# Editing a minibinder against MYB transcription factor 28

A methionine sits in the middle of a helical site on MYB transcription factor 28, with hydrophobic neighbours around it, a glutamate toward one end and an arginine toward the other.

Target sequence: MSRKPCCVGEGLKKGAWTTEEDKKLISYIHEHGEGGWRDIPQKAGLKRCGKSCRLRWTNYLKPEIKRGEFSSEEEQIIIMLHASRGNKWSVIARHLPRRTDNEIKNYWNTHLKKRLIEQGTDPVTHKPLASNTNPSYCT

Starting minibinder: QFSARTIALFRKIFESYIEDGEDEEAAEKILEFIRRKAKKFGSEELEELLRELEEMYEAYLSQ

A model of the two together, with the target as the first chain:
Amino acid sequence: MSRKPCCVGEGLKKGAWTTEEDKKLISYIHEHGEGGWRDIPQKAGLKRCGKSCRLRWTNYLKPEIKRGEFSSEEEQIIIMLHASRGNKWSVIARHLPRRTDNEIKNYWNTHLKKRLIEQGTDPVTHKPLASNTNPSYCT
Amino acid sequence: QFSARTIALFRKIFESYIEDGEDEEAAEKILEFIRRKAKKFGSEELEELLRELEEMYEAYLSQ
């Protein structure tokens, strides 16, 4: 999703988050909990603004930590339900009692869609892609 | 490889789609999904499931 740049202050890093930055943010939140986003960059030793930290955590890191808890069975169910229902995340969530529709949507968009493309499956139609030799448009 | 638990969940979801009679298009999409996966992976378990679901669907349609 496009976002307005928020890291325009002196000494603030811009661009993609590194693994080291992710670890610092995860470790801090694991130890101290969520909240206080304005102060988190300084306290976690990050050169990012509070909004960047919040967006990174909410949209990527928190769902990815829960991904270790998505079972292969849950993944297979999500893929089948998406094939039959499309982007009806609240309907899909009815079949996954420990997951919210937002958690399923985020997991789909950050992990399952890419995995399907890598396996030669169109994530919209769930049919084989026209060519499996060079899926360059998928990343 | 699909576990027995996954197979049971697929069956349960399909049953819920046809019990109300409102989701025939979605039920048919589940059949197509399972048919494609059974063919792609040569899964005996999915072929058996497909056979069961097709029988359920034919019984439902004859009501």

All structures here are modelled, so every effect on binding is a prediction, not a measurement.

Binder positions run from 1 to 63, and every higher number below belongs to the target. At the start, F10 and I13 of the binder's first helix and I30 and F33 of its second surround that methionine, M80. At the edges, R5 forms a salt bridge with target E73 and D23 with target R85. This design is the first lead.

## Step 1: F2N+S3Y+R5K+F10L

With F2N+S3Y+R5K+F10L, predicted binding comes out far weaker than for the current lead. Beforehand, F2 rests on Q76, S3 and R5 engage E73, and F10 covers Q76, I77 and M80. The variant cannot be placed reliably, and no single replacement can be blamed.

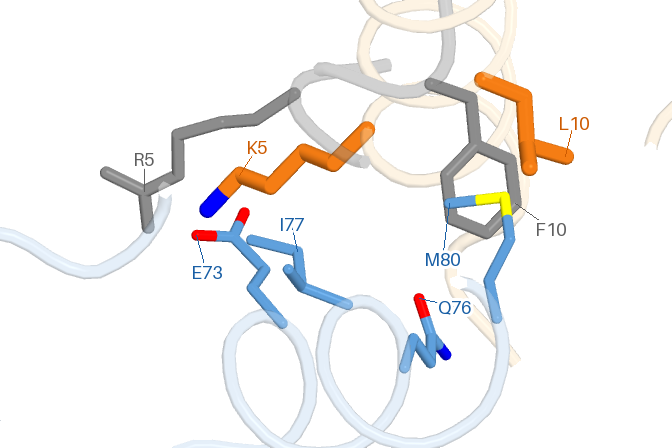
F10L and R5K with target E73, Q76, I77 and M80, showing old side chains in gray, new ones in orange and target residues in blue. Throughout, dashed lines are the polar contacts of just the one model drawn; the text goes by what most predictions agree on, which may be fewer bonds.

## Step 2: F2Y

The F2Y replacement enhances predicted affinity for the target. Both rings lie against Q76 from the binder's N-terminal loop. A hydroxyl may suit this polar edge, though the unchanged contact does not explain the gain. The variant becomes the current lead.

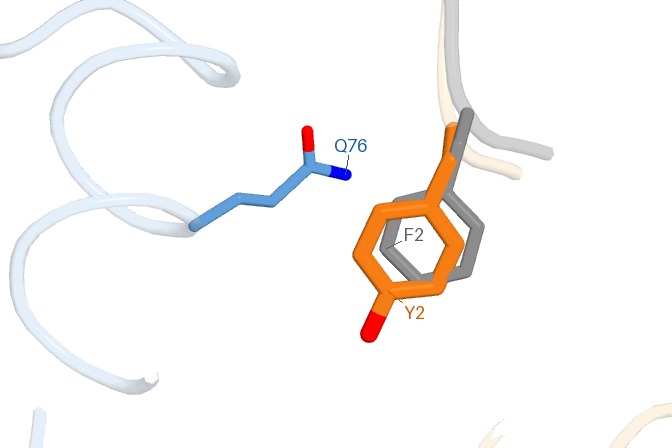
F2Y beside target Q76.

## Step 3: K40R

Built from the current lead, the K40R variant is predicted to be neither stronger nor weaker. On the second helix, lysine only grazes Q119 and T121, whereas arginine hydrogen bonds to T121 and the Q119 backbone. These peripheral bonds may do little more than replace bonds to water. K40 stays.

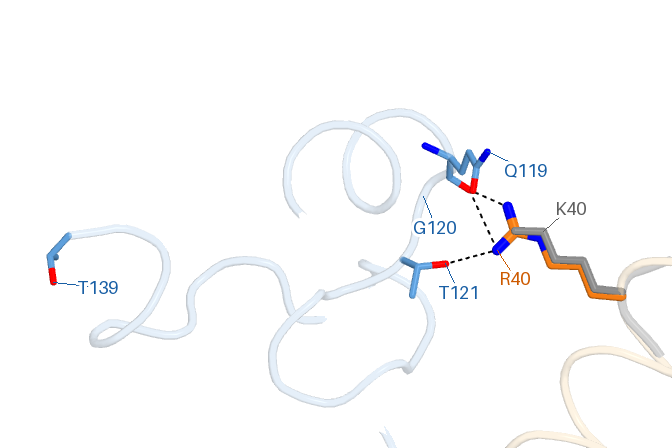
K40R with target Q119, G120, T121 and T139.

## Step 4: T6S+F10L

The way I see it, T6S+F10L is a large loss for predicted binding. In the lead, T6 packs and hydrogen bonds against Q76, one helical turn from F10. Both side chains shrink, and no dependable pose remains. Because F10L also appears in step 1, I suspect the lost ring, although neither step isolates it.

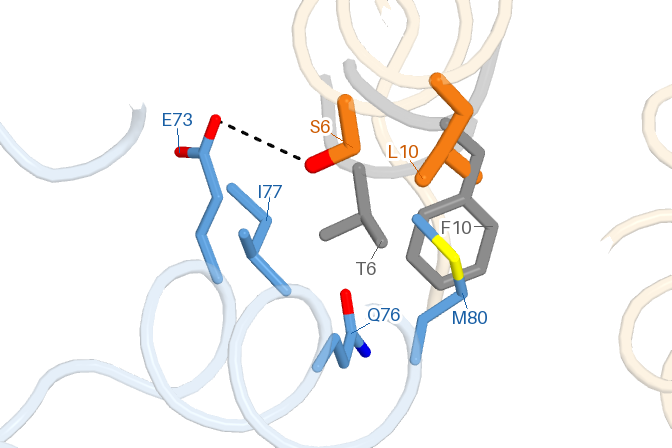
F10L and T6S with target E73, Q76, I77 and M80.

## Step 5: Y2F+I13A+F33Y+R36M

When you put Y2F+I13A+F33Y+R36M into the binder, predicted affinity falls. Alanine scarcely reaches I77, M80, L81 and H95, which cradle I13. Y33 keeps M80 and A83 but loses I79, while M36 gives up the H126 backbone bond and K127 contact. Y2F also undoes step 2, and a new contact between L9 and E73 does not compensate.

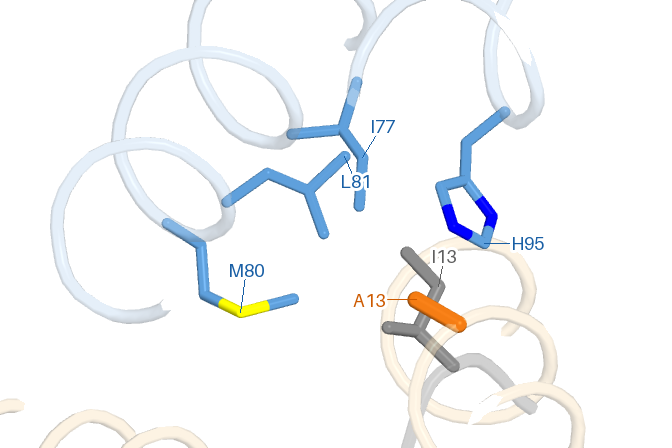
I13A among target I77, M80, L81 and H95.

## Step 6: F10D+D23E

With F10D+D23E, modelled binding comes out much weaker, with no trustworthy pose. D23E keeps the loop's negative charge, which pairs with R85 in the lead. F10D puts a carboxylate where a ring covers I77 and M80. Burying a charge there is the likelier problem.

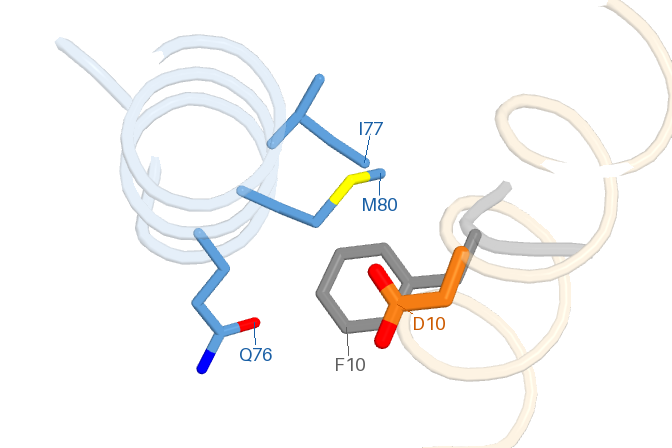
F10D, laid onto the earlier design's pose, with target Q76, I77 and M80.

## Step 7: Y2P+L9I+F10G+F33Y

The Y2P+L9I+F10G+F33Y replacements sharply reduce predicted affinity. The original residues span the target helix from Q76 to A83, and the variant finds no clear placement there. Glycine removes the F10 side chain and tends to loosen helices, either of which could contribute.

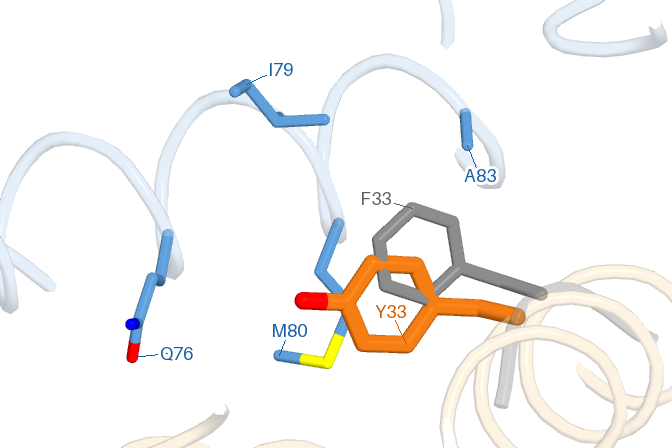
F33Y with target Q76, I79, M80 and A83.

## Step 8: Y17W+D23N+A26N+I30S

The Y17W+D23N+A26N+I30S variant is predicted to be a weaker binder than the current lead. On the first helix, W17 loses tyrosine's hydrogen bonds to S84 and R85 and only brushes R85. N23 drops the salt bridge, and S30 hardly reaches M80 and S84. N26 still meets R85, but the thinner contact around it probably explains the loss.

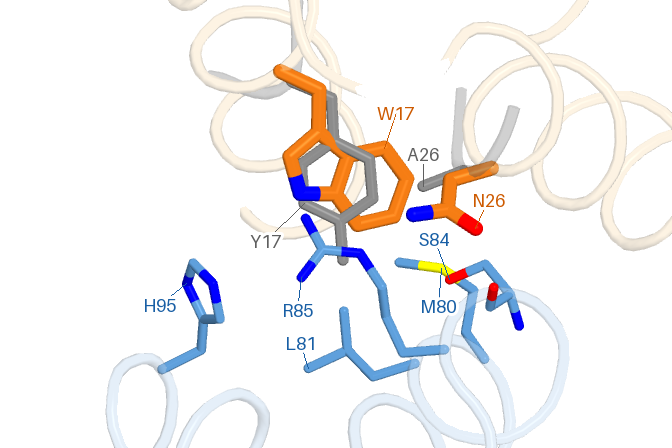
Y17W and A26N with target M80, L81, S84, R85 and H95.

## Step 9: A26F

As I read it, A26F is a loss for predicted binding. This second-helix alanine sits against R85, and phenylalanine reaches S84 too, yet R36 loses its contact with K127. The larger side chain may nudge the helix out of its preferred position.

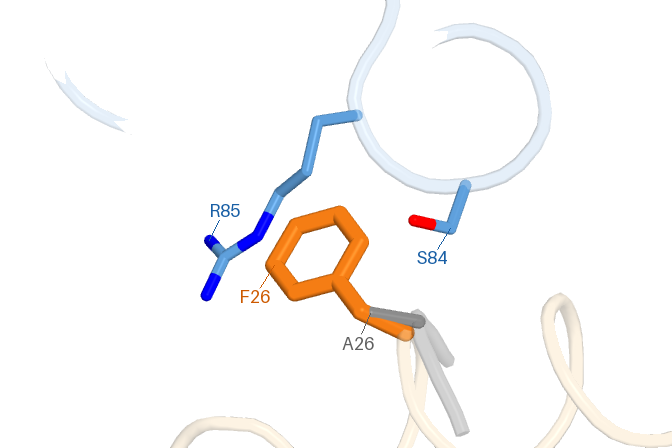
A26F beside target S84 and R85.

## Step 10: D23E+I30R

When you put D23E+I30R into the binder, computed affinity falls steeply. R30 keeps isoleucine's contacts with M80 and S84 and adds a hydrogen bond to S84, but it brings positive charge close to R85. Both the position 23 salt bridge and Y17's hold on R85 disappear. Repulsion plausibly unsettles this end of the interface.

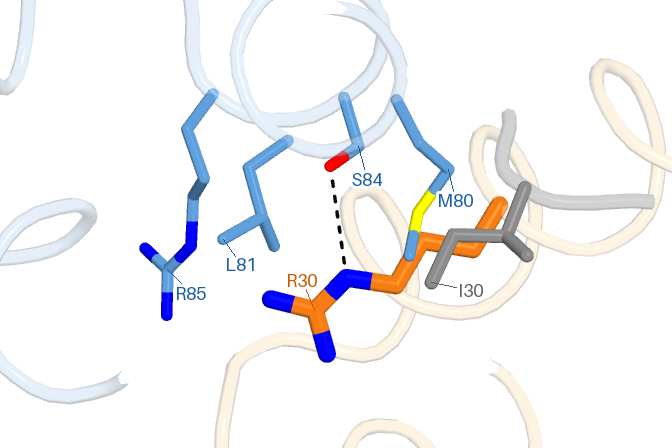
I30R with target M80, L81, S84 and R85.

## Step 11: L9R+Y17F+D20N+K29R

With L9R+Y17F+D20N+K29R, predicted binding comes out stronger than for the current lead. R9 preserves leucine's packing on I77 while adding a salt bridge to E73 and a hydrogen bond to the H95 backbone. Arginine's long stem and charged tip seem suited to this boundary between nonpolar and polar surface.

F17 gives up tyrosine's hydrogen bonds but lies against L81 as well as R85. R29 adds a bond to the S84 backbone, the A26 backbone also bonds to S84, and position 20 still has no steady partner. The credit cannot be divided, and all four replacements carry forward.

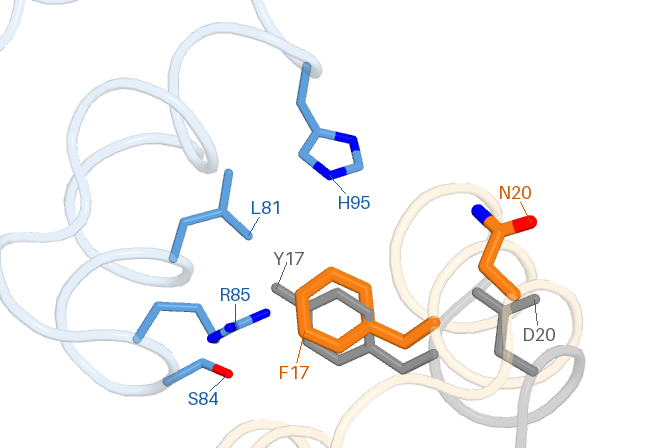
Y17F and D20N with target L81, S84, R85 and H95.

## Step 12: F10S+I13F+F17Y+I30R

The F10S+I13F+F17Y+I30R replacements greatly reduce expected affinity. Three hydrophobic residues that meet M80 become small and polar, bulkier, and charged, respectively, while position 17 regains its hydroxyl. No credible pose is left to show which change matters most.

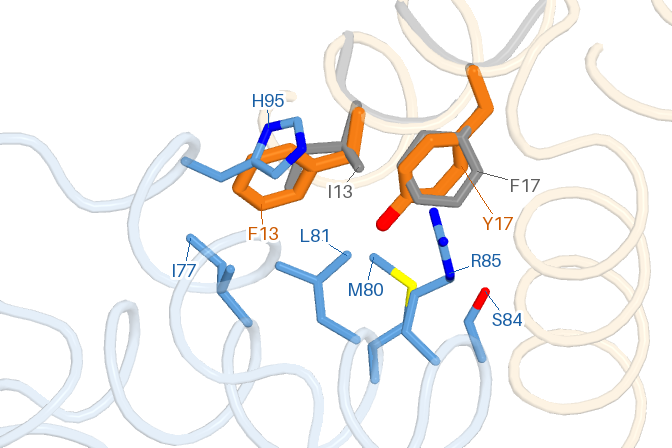
I13F and F17Y, laid onto the earlier design's pose, with target I77, M80, L81, S84, R85 and H95.

## Step 13: R5Y

The R5Y variant is predicted to bind about as well as the current lead. Tyrosine still leans on E73, but the salt bridges from both positions 5 and 9 vanish. Packing may make up for charge pairing at this edge. R5 is retained.

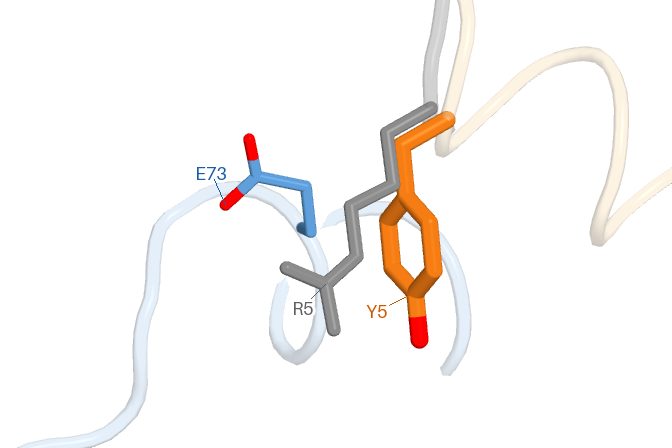
R5Y beside target E73.

## Step 14: F33W+R36K

To my eye, F33W+R36K is a loss for modelled binding. Tryptophan meets I79, M80 and A83 just as phenylalanine does, while the shorter lysine almost loses touch with K127. Either a poorer ring fit or that reduced contact could be responsible.

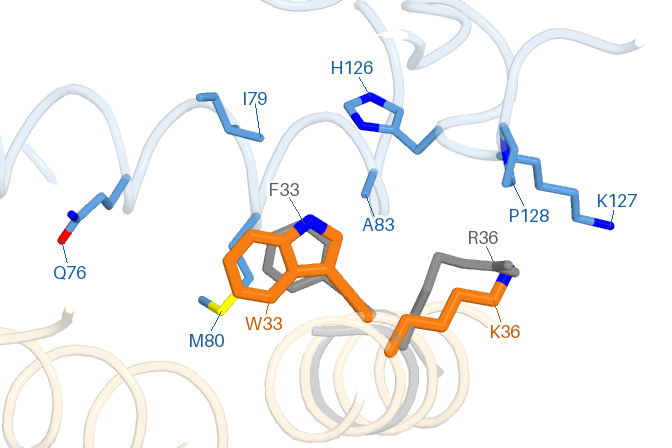
F33W and R36K with target I79, M80, A83, H126, K127 and P128.

## Step 15: I13M

When you put I13M into the binder, predicted affinity drops sharply. Methionine touches the same I77, M80, L81 and H95, so the partners alone do not explain it. I infer that this spot prefers isoleucine's compact, branched shape to a longer, more flexible chain.

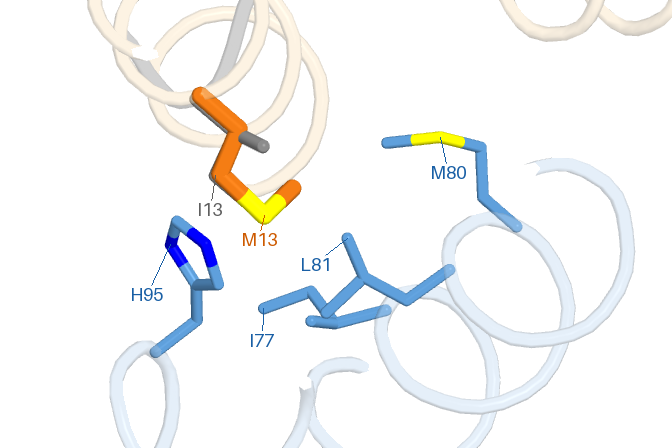
I13M among target I77, M80, L81 and H95.

## Step 16: R5H+I13L

With R5H+I13L, computed binding comes out far weaker than for the current lead. H5 trades the E73 salt bridge for a hydrogen bond, and L13 keeps I77, M80 and H95 but loses L81. Since position 5 tolerates tyrosine, the shifted branch at 13 is the stronger suspect, though it is not tested alone.

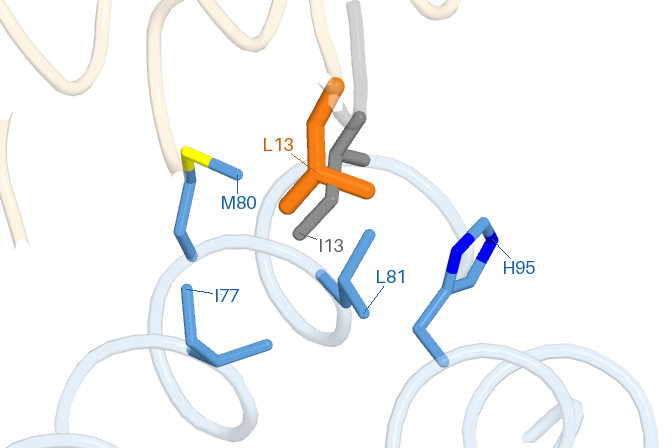
I13L among target I77, M80, L81 and H95.

## Step 17: Q1P+D23P

The Q1P+D23P replacements enhance predicted affinity. P1 loses a backbone hydrogen bond to Q76. D23 has no steady target contact by this stage, and P23 only skims R85. Elsewhere, F17 gains contact with H95. Both prolines sit in loops and may help by restricting the backbone, although neither is isolated. The pair joins the current lead.

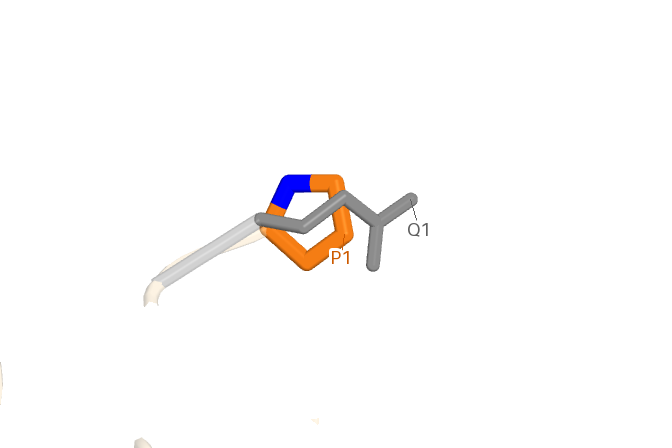
Q1P, with no target residue close enough to be drawn.

## Step 18: P1I+R5Y+E32M+F33M

Built from the current lead, P1I+R5Y+E32M+F33M is predicted to be much the weaker binder. M33 makes only glancing contact with I79, M80 and A83, Y5 lacks the E73 salt bridge, and T6 lets go of Q76. Neither I1 nor M32 steadily engages the target. R5Y is neutral alone in step 13, so the missing ring at 33 is a likelier cause.

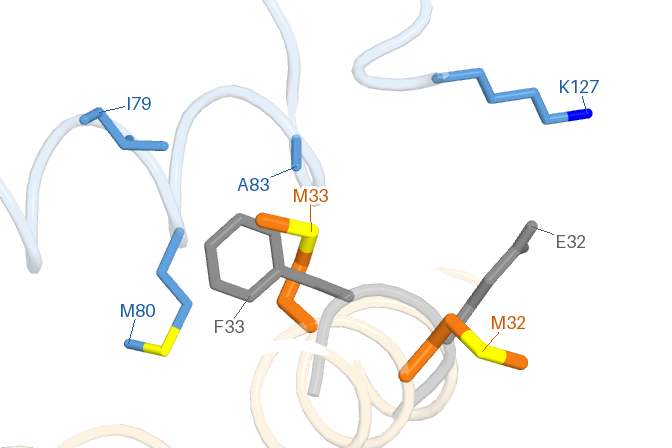
F33M and E32M with target I79, M80, A83 and K127.

## Step 19: F17V+E22D+F33M+R36M

The way I see it, F17V+E22D+F33M+R36M is a major loss for predicted binding. It removes the rings that cover L81, R85 and H95 and I79, M80 and A83. It also shortens E22, the loop residue now paired with R85, and replaces the arginine against K127. The pose is too uncertain to reveal new contacts.

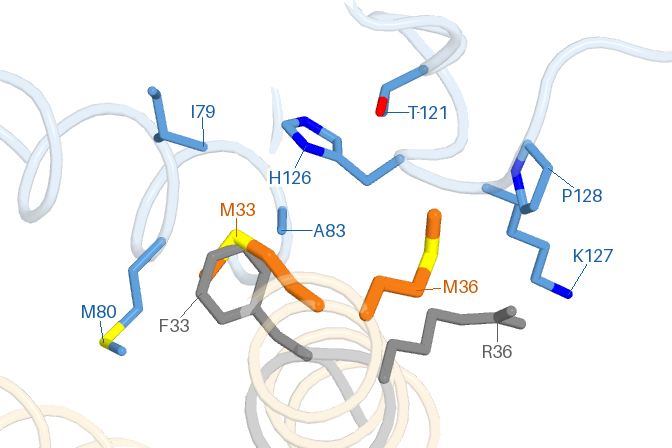
F33M and R36M with target I79, M80, A83, T121, H126, K127 and P128.

## The resulting design

The best design is the lead from step 17, carrying Q1P+F2Y+L9R+Y17F+D20N+D23P+K29R. It is predicted to bind far more strongly than the start, and its interface is modelled with confidence.

Final sequence: PYSARTIARFRKIFESFIENGEPEEAAERILEFIRRKAKKFGSEELEELLRELEEMYEAYLSQ

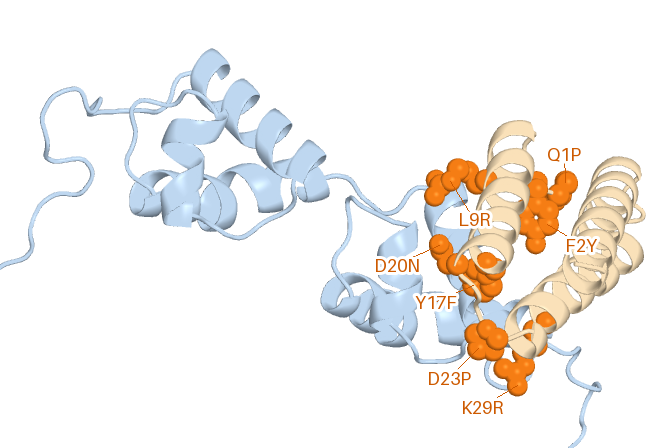
The final complex, with the target in pale blue, the binder in pale orange and side chains that differ from the start as orange spheres.

## What this target wants

The predictions favor a closely fitted hydrophobic centre around target I77 and M80, supplied by binder F10, I13, I30 and F33. The evidence is most direct for isoleucine at 13, where even methionine is costly. Every variant that alters 10, 30 or 33 also loses ground, though always alongside other replacements.

Around that centre, they favor tyrosine at 2 and retaining threonine at 6, both against Q76, with a small alanine at 26. Arginine at 9 reaching E73 and H95, phenylalanine at 17 over L81 and R85, and arginine at 29 on S84 are supported as part of a group. The loop prolines at 1 and 23 are supported as a pair, with E22 providing an acidic partner for R85. Position 5 accepts arginine or tyrosine, and extra hydrogen bonds from 40 bring no clear predicted benefit.

The models argue against shrinking or charging the hydrophobic centre, reshaping 13, adding bulk at 26, and placing positive charge at 30 beside target R85.